The target is a DUF1573 domain-containing protein.

Target sequence: MKNLIVVMFVGLMTFSVNAQEKVAKIEFKETTIDYGTIEKGANGIRTFEFTNTGDAPLIISKASSTCGCTVPKKPKDPIMPGKTGEIEVKYDTKRVMPIRKTITVLSNADTPSVALKIKGEVIDPSKTSVLNAKKKSVMEQ

Starting nanobody, numbered sequentially along the chain: EVQLVESGGGVVQPGGSLRLSCVASRINSPPEYMAWYRQTPGNQRDWLATISLSGNAWYADSVKGRFTVSRDNAKNTVYLQMNSLRPEDTALYYCRDEVEGYWGQGTLVTVSS

Folding the sequences together gives this model.
């Protein structure tokens, strides 16, 4: 009995070396999406695709940004080993300004916190056209 | 600090059954996802089952149909019902909080005739 317990204890010691390899792993296809230059009201939805490259189910526990202008949507269910998932991001394109936002994704992966970036700009040609027309009129006088 | 304590392990004959428990203490709210893993001597820790707060469950192919995960959120307890046990199920069994990454200490299951 004592020798049987010692054998199991030795097996437990080898386990602590192996525990590092049995985790979920998250690998994004890309971590930055550039909207480019888009007009006010354009489609603000973009998708970050990832793969669970690990050996355990991947659980996305949170996807968040600091701004209500950027609304992420995460999978509800675990992503099984070898399978893909996505973080959908909806940017409020009624905001006429540069796009520079970070989405934080938390998970049970070996990289438990991943920063996703969106960049670009939203323009309003109607306002720019009015300002240019007014400026031209003043200069012709 | 969150603590996870497994219990219910022991020695059982092939074909037998055991029910493991995992009690979480010092928590603010029940974890959204809890899981069971096991480790055999000389091998990596293997995922077995995951259960959501609402009771949805996922299983590794190796235990599907034999093992059932359940939870009692009022007691902050997760269970693993193990039926039709085989010698290859002999392992140290761990529960894990899959949201915060906490592990229990493990409970030993020995399946031997």
């Amino acid at each position: 009995m004592k020798n049987l317990i010692v054998v199991m204890f030795v097996g437990l010691m080898t386990f602590s070396v192996n525990a590092q390899e049995k985790v979920a792993k998250i690998e994004f296809k890309e971590t930055t999406i550039d909207y480019g230059t888009i007009e006010k009201g354009a489609n603000g939805i973009r998708t970050f695709e990832f793969t669970n490259t690990g050996d355990a189910p991947l659980i996305i526990s949170k996807a968040s940004s600091t701004c209500g202008c950027t609304v992420p949507k995460k999978p509800k269910d675990p992503i099984m080993p070898g399978k893909t998932g996505e973080i959908e991001v909806k940017y409020d394109t009624k905001r006429v300004m540069p796009i520079r936002k970070t989405i934080t994704v938390l998970s049970n992966a070996d990289t438990p916190s991943v920063a996703l970036k969106i960049k670009g700009e939203v323009i309003d040609p109607s306002k720019t056209s009015v300002l240019n027309a007014k400026k031209k009129s003043v200069m012709e006088q | 600090e969150v603590q996870l304590v497994e219990s219910g392990g022991g020695v059982v004959q092939p074909g037998g059954s055991l029910r493991l428990s995992c009690v979480a203490s010092r928590i603010n709210s029940p974890p959204e996802y809890m899981a069971w893993y096991r480790q055999t001597p000389g091998n990596q820790r293997d995922w077995l089952a995951t259960i959501s707060l609402s009771g949805n469950a996922w299983y590794a192919d190796s235990v599907k149909g034999r093992f059932t995960v359940s939870r009692d959120n009022a007691k902050n307890t997760v269970y693993l019902q193990m039926n039709s046990l085989r010698p290859e199920d002999t392992a140290l069994y761990y529960c894990r909080d899959e949201v915060e990454g906490y592990w229990g200490q493990g409970t030993l299951v020995t399946v031997s005739s």

Nothing was measured in the laboratory: all structures and effects on binding are computed predictions.

The first design combined Tyr33Asn, Trp58Val and Val99Ile, and the predicted effect was strongly negative. In the starting nanobody, Tyr33 of CDR1 lay against the target's Ile59 and Pro78 and hydrogen-bonded to its Lys76 backbone. Trp58 of CDR2 covered target Asp77 and Pro78, while Val99 of CDR3 only grazed target Ser61. The variant could not be placed reliably, perhaps because both aromatic rings beside Pro78 were gone.

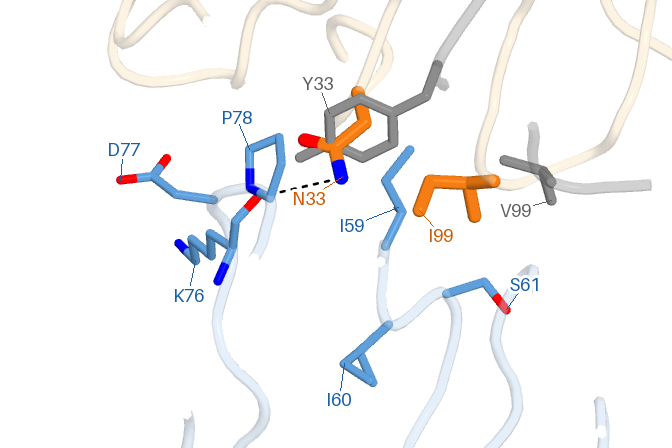
Tyr33Asn and Val99Ile near target Ile59, Ser61 and Pro78, with old side chains gray, new ones orange and target residues blue. The close-ups each come from a single predicted structure, whose polar contacts are dashed; the discussion ignores those that don't recur across predictions.

With Tyr33Arg, Arg96Lys and Glu98Pro, the next design was a far poorer predicted binder than the start. Glu98 in CDR3 had rested on the target's Ile59 and hydrogen-bonded to its Asn108, which binder Arg96 merely brushed. Proline cannot make that side-chain bond, and arginine lacks tyrosine's ring. No credible complex emerged.

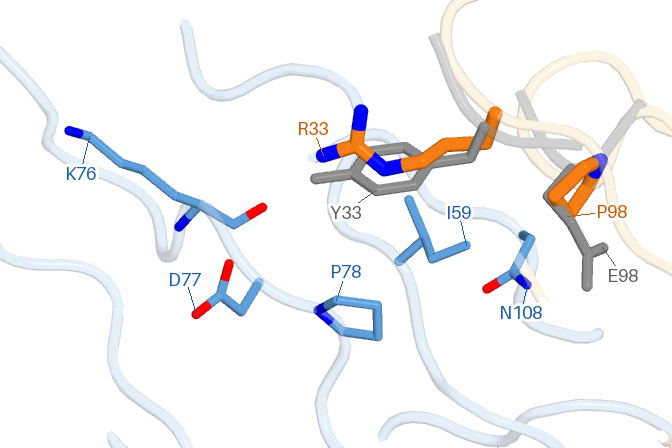
Tyr33Arg and Glu98Pro overlaid on the earlier pose, near target Ile59, Pro78 and Asn108.

Tyr33Val, Arg96Ala and Glu98Tyr were together predicted to be severely damaging, leaving the binding mode undefined. Valine may have been too short to span the target's Ile59 and Pro78, and a bulky tyrosine may have fitted poorly where the binder's glutamate had met target Asn108.

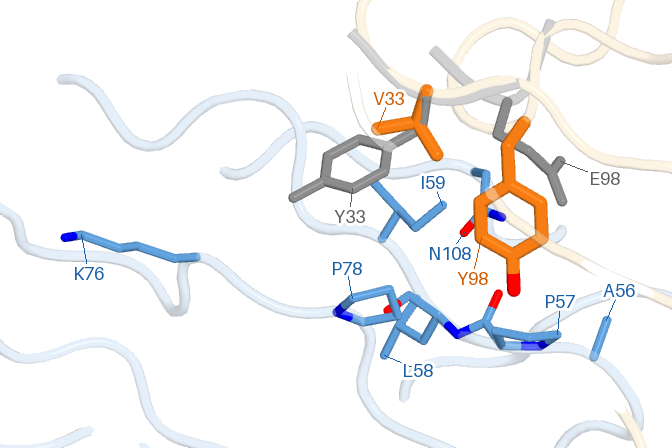
Glu98Tyr and Tyr33Val overlaid on the earlier pose, near target Ile59, Pro78 and Asn108.

A design carrying Tyr33Glu, Thr50Pro and Val99Leu was expected to be a much weaker binder than the start, and had no dependable placement. Glutamate brought a charge to the position facing the target's nonpolar Ile59 and Pro78. Thr50 in CDR2 had only skimmed target Pro57 and Ile59, but proline there could have distorted the binder's backbone.

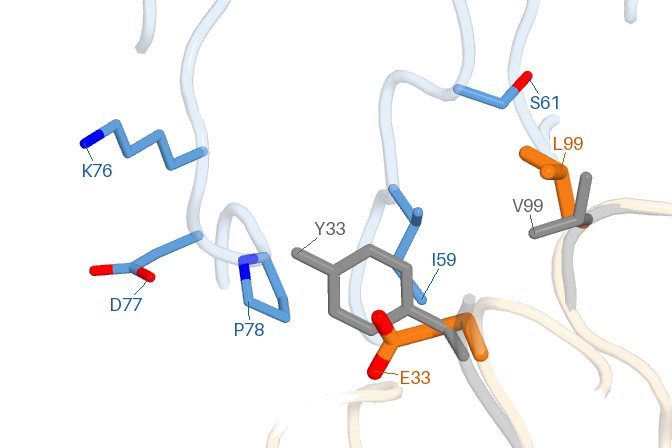
Tyr33Glu and Val99Leu overlaid on the earlier pose, near target Ile59, Ser61 and Pro78.

For Tyr33Trp, Thr50Ser and Trp58Glu, the predicted effect was sharply negative, with no trustworthy pose. Position 33 stayed aromatic and position 50 lost only a methyl group. Glutamate at 58, however, removed a ring from target Pro78 and may have been repelled by target Asp77, although the three replacements could not be judged separately.

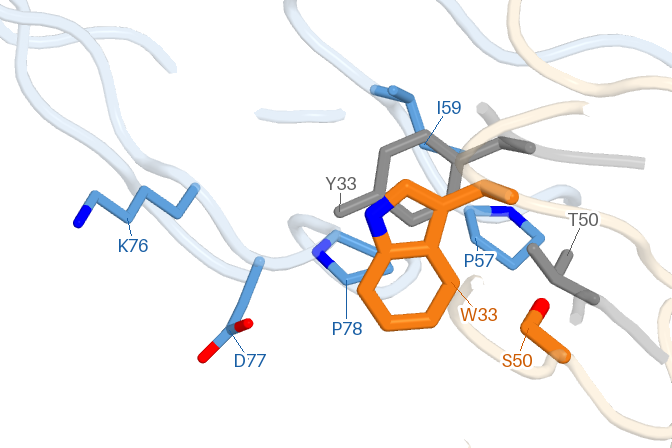
Tyr33Trp and Thr50Ser near target Pro57, Ile59 and Pro78.

Combining Tyr33Gly, Thr50Ser and Arg96Tyr gave a much poorer predicted binder, whose position on the target was uncertain. Binder Thr50 and Arg96 had made only marginal contacts, so the likeliest cost was glycine, which left no side chain to cover the target's Ile59 and Pro78 or reach its Lys76 backbone.

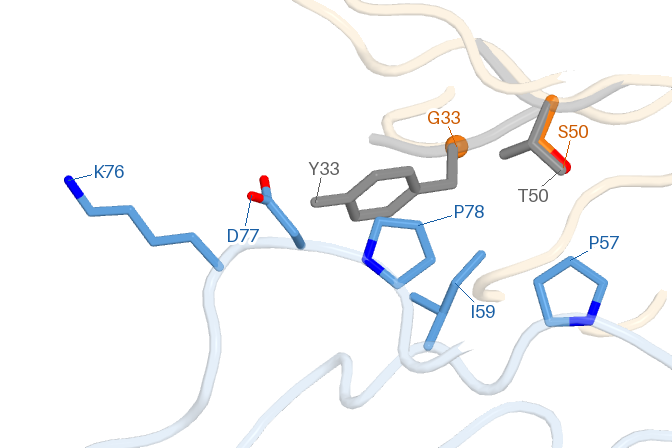
Tyr33Gly and Thr50Ser overlaid on the earlier pose, near target Pro57, Ile59 and Pro78.

Trp58Lys, Arg96Trp and Glu98Leu were predicted to be highly damaging as a set. Although the binder kept Tyr33, no convincing complex formed in the model. Lysine might have paired with target Asp77 but offered no flat face for Pro78, and leucine could not hydrogen-bond to the target's Asn108.

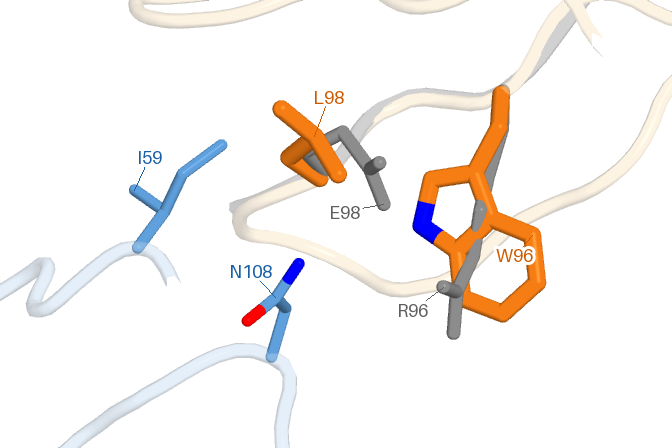
Glu98Leu and Arg96Trp overlaid on the earlier pose, near target Ile59 and Asn108.

The design with Tyr33Leu, Arg96His and Glu98Asp was expected to bind far more weakly than the start, and its orientation was unresolved. Leucine preserved nonpolar character and aspartate preserved charge, but both are shorter than the residues they replaced. Reach toward the target's Pro78 and Asn108 may therefore have mattered too.

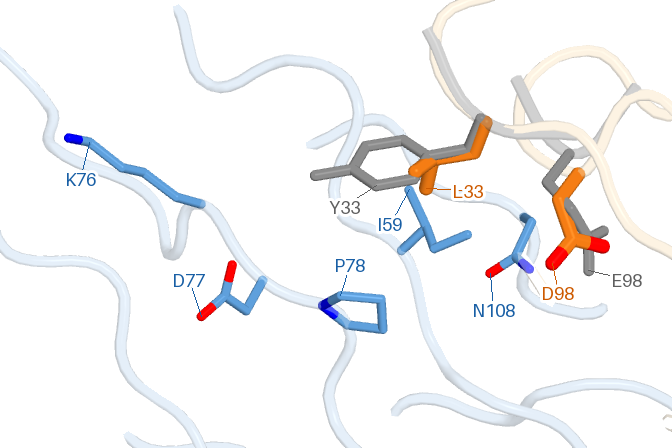
Glu98Asp and Tyr33Leu overlaid on the earlier pose, near target Ile59, Pro78 and Asn108.

Leu53Ser, Trp58Tyr and Val99Glu had a large negative predicted effect and yielded no reliable structure of the complex. Leu53 in CDR2 had made no lasting contact with the target. The smaller ring at 58 may have covered target Asp77 and Pro78 less well, or a new charge near target Ser61 may have been unwelcome.

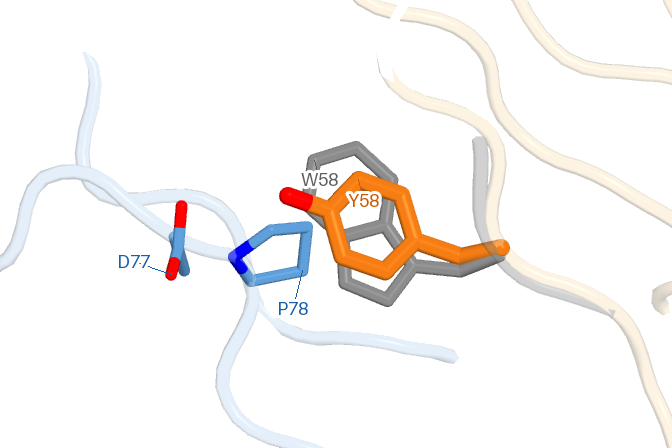
Trp58Tyr overlaid on the earlier pose, beside target Asp77 and Pro78.

Tyr33Trp, Val99Ile and Glu100Arg were together predicted to be strongly advantageous, and this became the best design so far. Trp33 still lay against the target's Ile59 and Pro78, though without the hydrogen bond to Lys76. Ile99 made fuller contact with target Ser61 than valine had, while position 100 in CDR3 had no persistent partner before or after. The binder shifted, and its framework Tyr37 left target Ala56.

Larger nonpolar side chains plausibly improved the fit, though a charge effect from Arg100 could not be excluded. Trp33 and Ile99 had each appeared in a much poorer predicted binder, both times with Trp58 replaced, which suggested that any benefit depended on the surrounding residues.

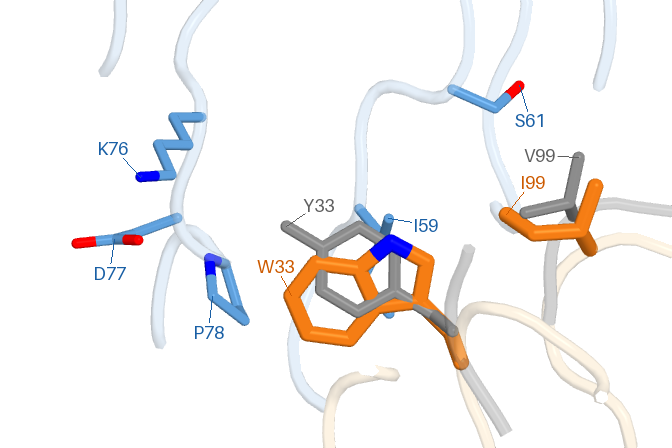
Tyr33Trp and Val99Ile near target Ile59, Ser61 and Pro78.

Adding Ser54Asp, Asn56Gly and Gly101Leu to that design produced a better predicted binder, and all three were carried forward. The two CDR2 positions, 54 and 56, made no sustained target contact in either form. Leu101 in CDR3 reached the target's Asn108 and Pro112, where glycine had offered nothing. Binder Tyr37 returned to target Ala56, while binder Trp58 lost target Asp77. The leucine's added surface was the most direct explanation, although it was not tested alone.

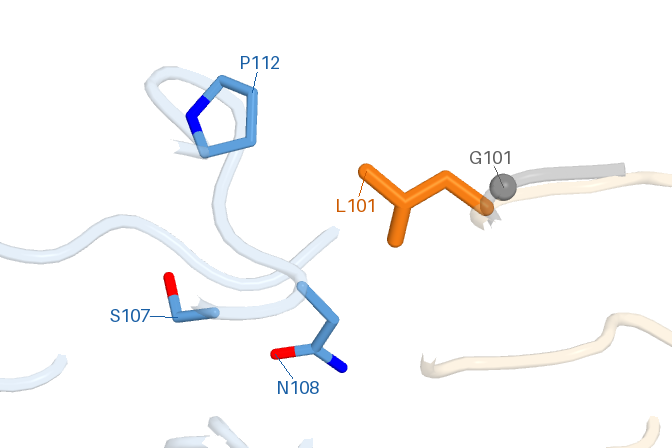
Gly101Leu beside target Ser107, Asn108 and Pro112.

Against this new best design so far, Trp33Leu, Glu98Gly and Ile99Thr were predicted to be very damaging. The pose shifted, and Leu33 met the target's Ser61 and Asn108 instead of Ile59 and Pro78. Gly98 only grazed Asn108, without a hydrogen bond, and Thr99 lost its hold on Ser61. The binder's Trp47, Thr50 and Trp58 settled against target Ile59, but its Tyr37 left target Ala56 and its Gln44 left target Gln20 and Glu21. Shrinking three contact residues apparently cost more than the rearrangement recovered.

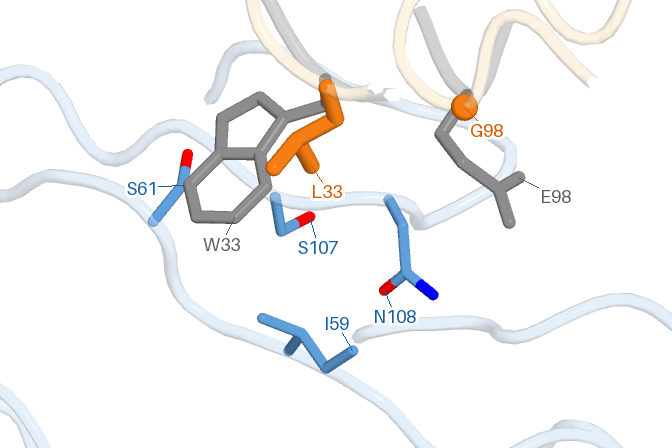
Trp33Leu and Glu98Gly, with the old binder overlaid on the new pose, near target Ile59, Ser61 and Asn108.

Arg96Tyr, Glu98Ala and Leu101Glu were predicted to be tolerated, leaving the design about level with the best so far, and were not kept. The binder adopted a different pose, in which Ala98 touched target Met80 rather than Ile59 and Asn108. Tyr96 lacked the arginine's light contacts with target Val23 and Asn108, and Glu101 lacked the leucine's with Asn108 and Pro112. These contacts did not explain the level outcome, which said little about tolerance within the previous pose.

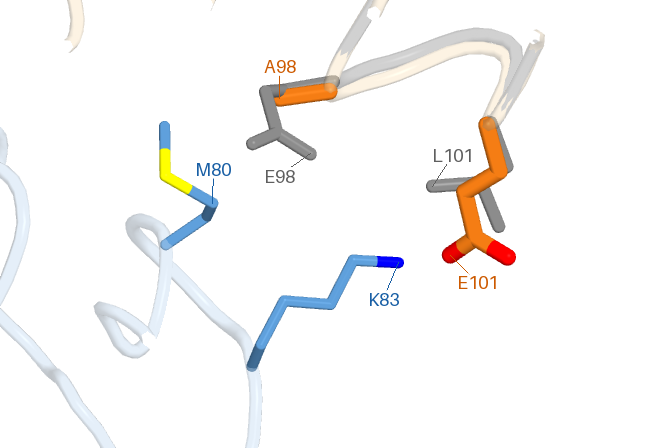
Glu98Ala and Leu101Glu, with the old binder overlaid on the new pose, and target Met80 and Lys83.

With Thr50Tyr, Trp58Ile and Glu98Lys, the nanobody was expected to be a far weaker binder than the best design so far, and could not be positioned with confidence. Isoleucine removed the broad ring lying on the target's Pro78 and Met80, and lysine reversed the charge beside its Asn108. Tyrosine may also have crowded target Pro57 and Ile59.

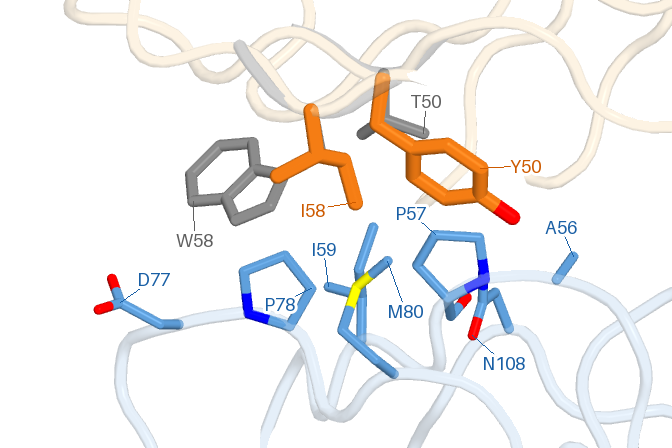
Trp58Ile and Thr50Tyr overlaid on the earlier pose, near target Pro57, Ile59, Pro78 and Met80.

The predicted effect of Arg96Asn, Glu98Thr and Leu101Met was heavily negative. Thr98 still touched the target's Ile59 and Asn108 but made no hydrogen bond, and neither Asn96 nor Met101 held a contact. As the binder shifted, its Tyr37 left target Ala56 and its Arg45 lost backbone hydrogen bonds to target Gln20 and Lys22. A looser CDR3 may thus have unsettled the framework contacts as well.

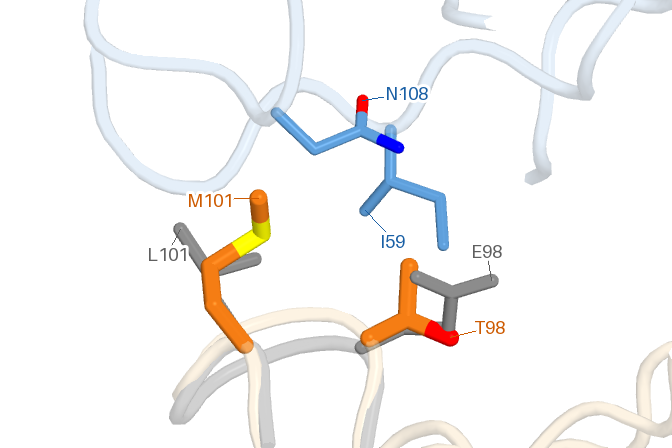
Glu98Thr and Leu101Met, with the old binder overlaid on the new pose, near target Ile59 and Asn108.

The best design overall carried Tyr33Trp, Ser54Asp, Asn56Gly, Val99Ile, Glu100Arg and Gly101Leu. It was a far better predicted binder than the start, with a confidently modelled interface.

Final sequence: EVQLVESGGGVVQPGGSLRLSCVASRINSPPEWMAWYRQTPGNQRDWLATISLDGGAWYADSVKGRFTVSRDNAKNTVYLQMNSLRPEDTALYYCRDEIRLYWGQGTLVTVSS

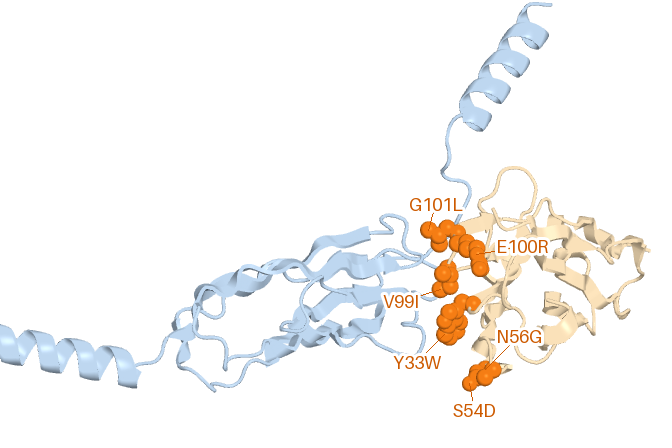
The final complex, with the target pale blue, the binder pale orange and side chains that differ from the start as orange spheres.

The predictions favored large aromatic side chains around the target's Pro57, Ile59, Pro78 and Met80, supplied by binder Trp33, Trp47 and Trp58. In CDR3 they favored a glutamate at 98 that could hydrogen-bond to target Asn108, with nonpolar Ile99 against Ser61 and Leu101 against Asn108 and Pro112. The framework, never varied, completed the modelled interface: binder Tyr37 met target Ala56, Gln44 and Arg45 hydrogen-bonded to the target backbone between Ala19 and Lys22, Asp46 formed a salt bridge with Lys22, and Trp103 lay against Glu21.

The predictions argued against a nonaromatic residue at binder position 33, against any of the replacements tried for Trp58, and against giving up Glu98, whose loss was tolerated only in a different pose. Because replacements always came in threes, these preferences remained inferences from combinations.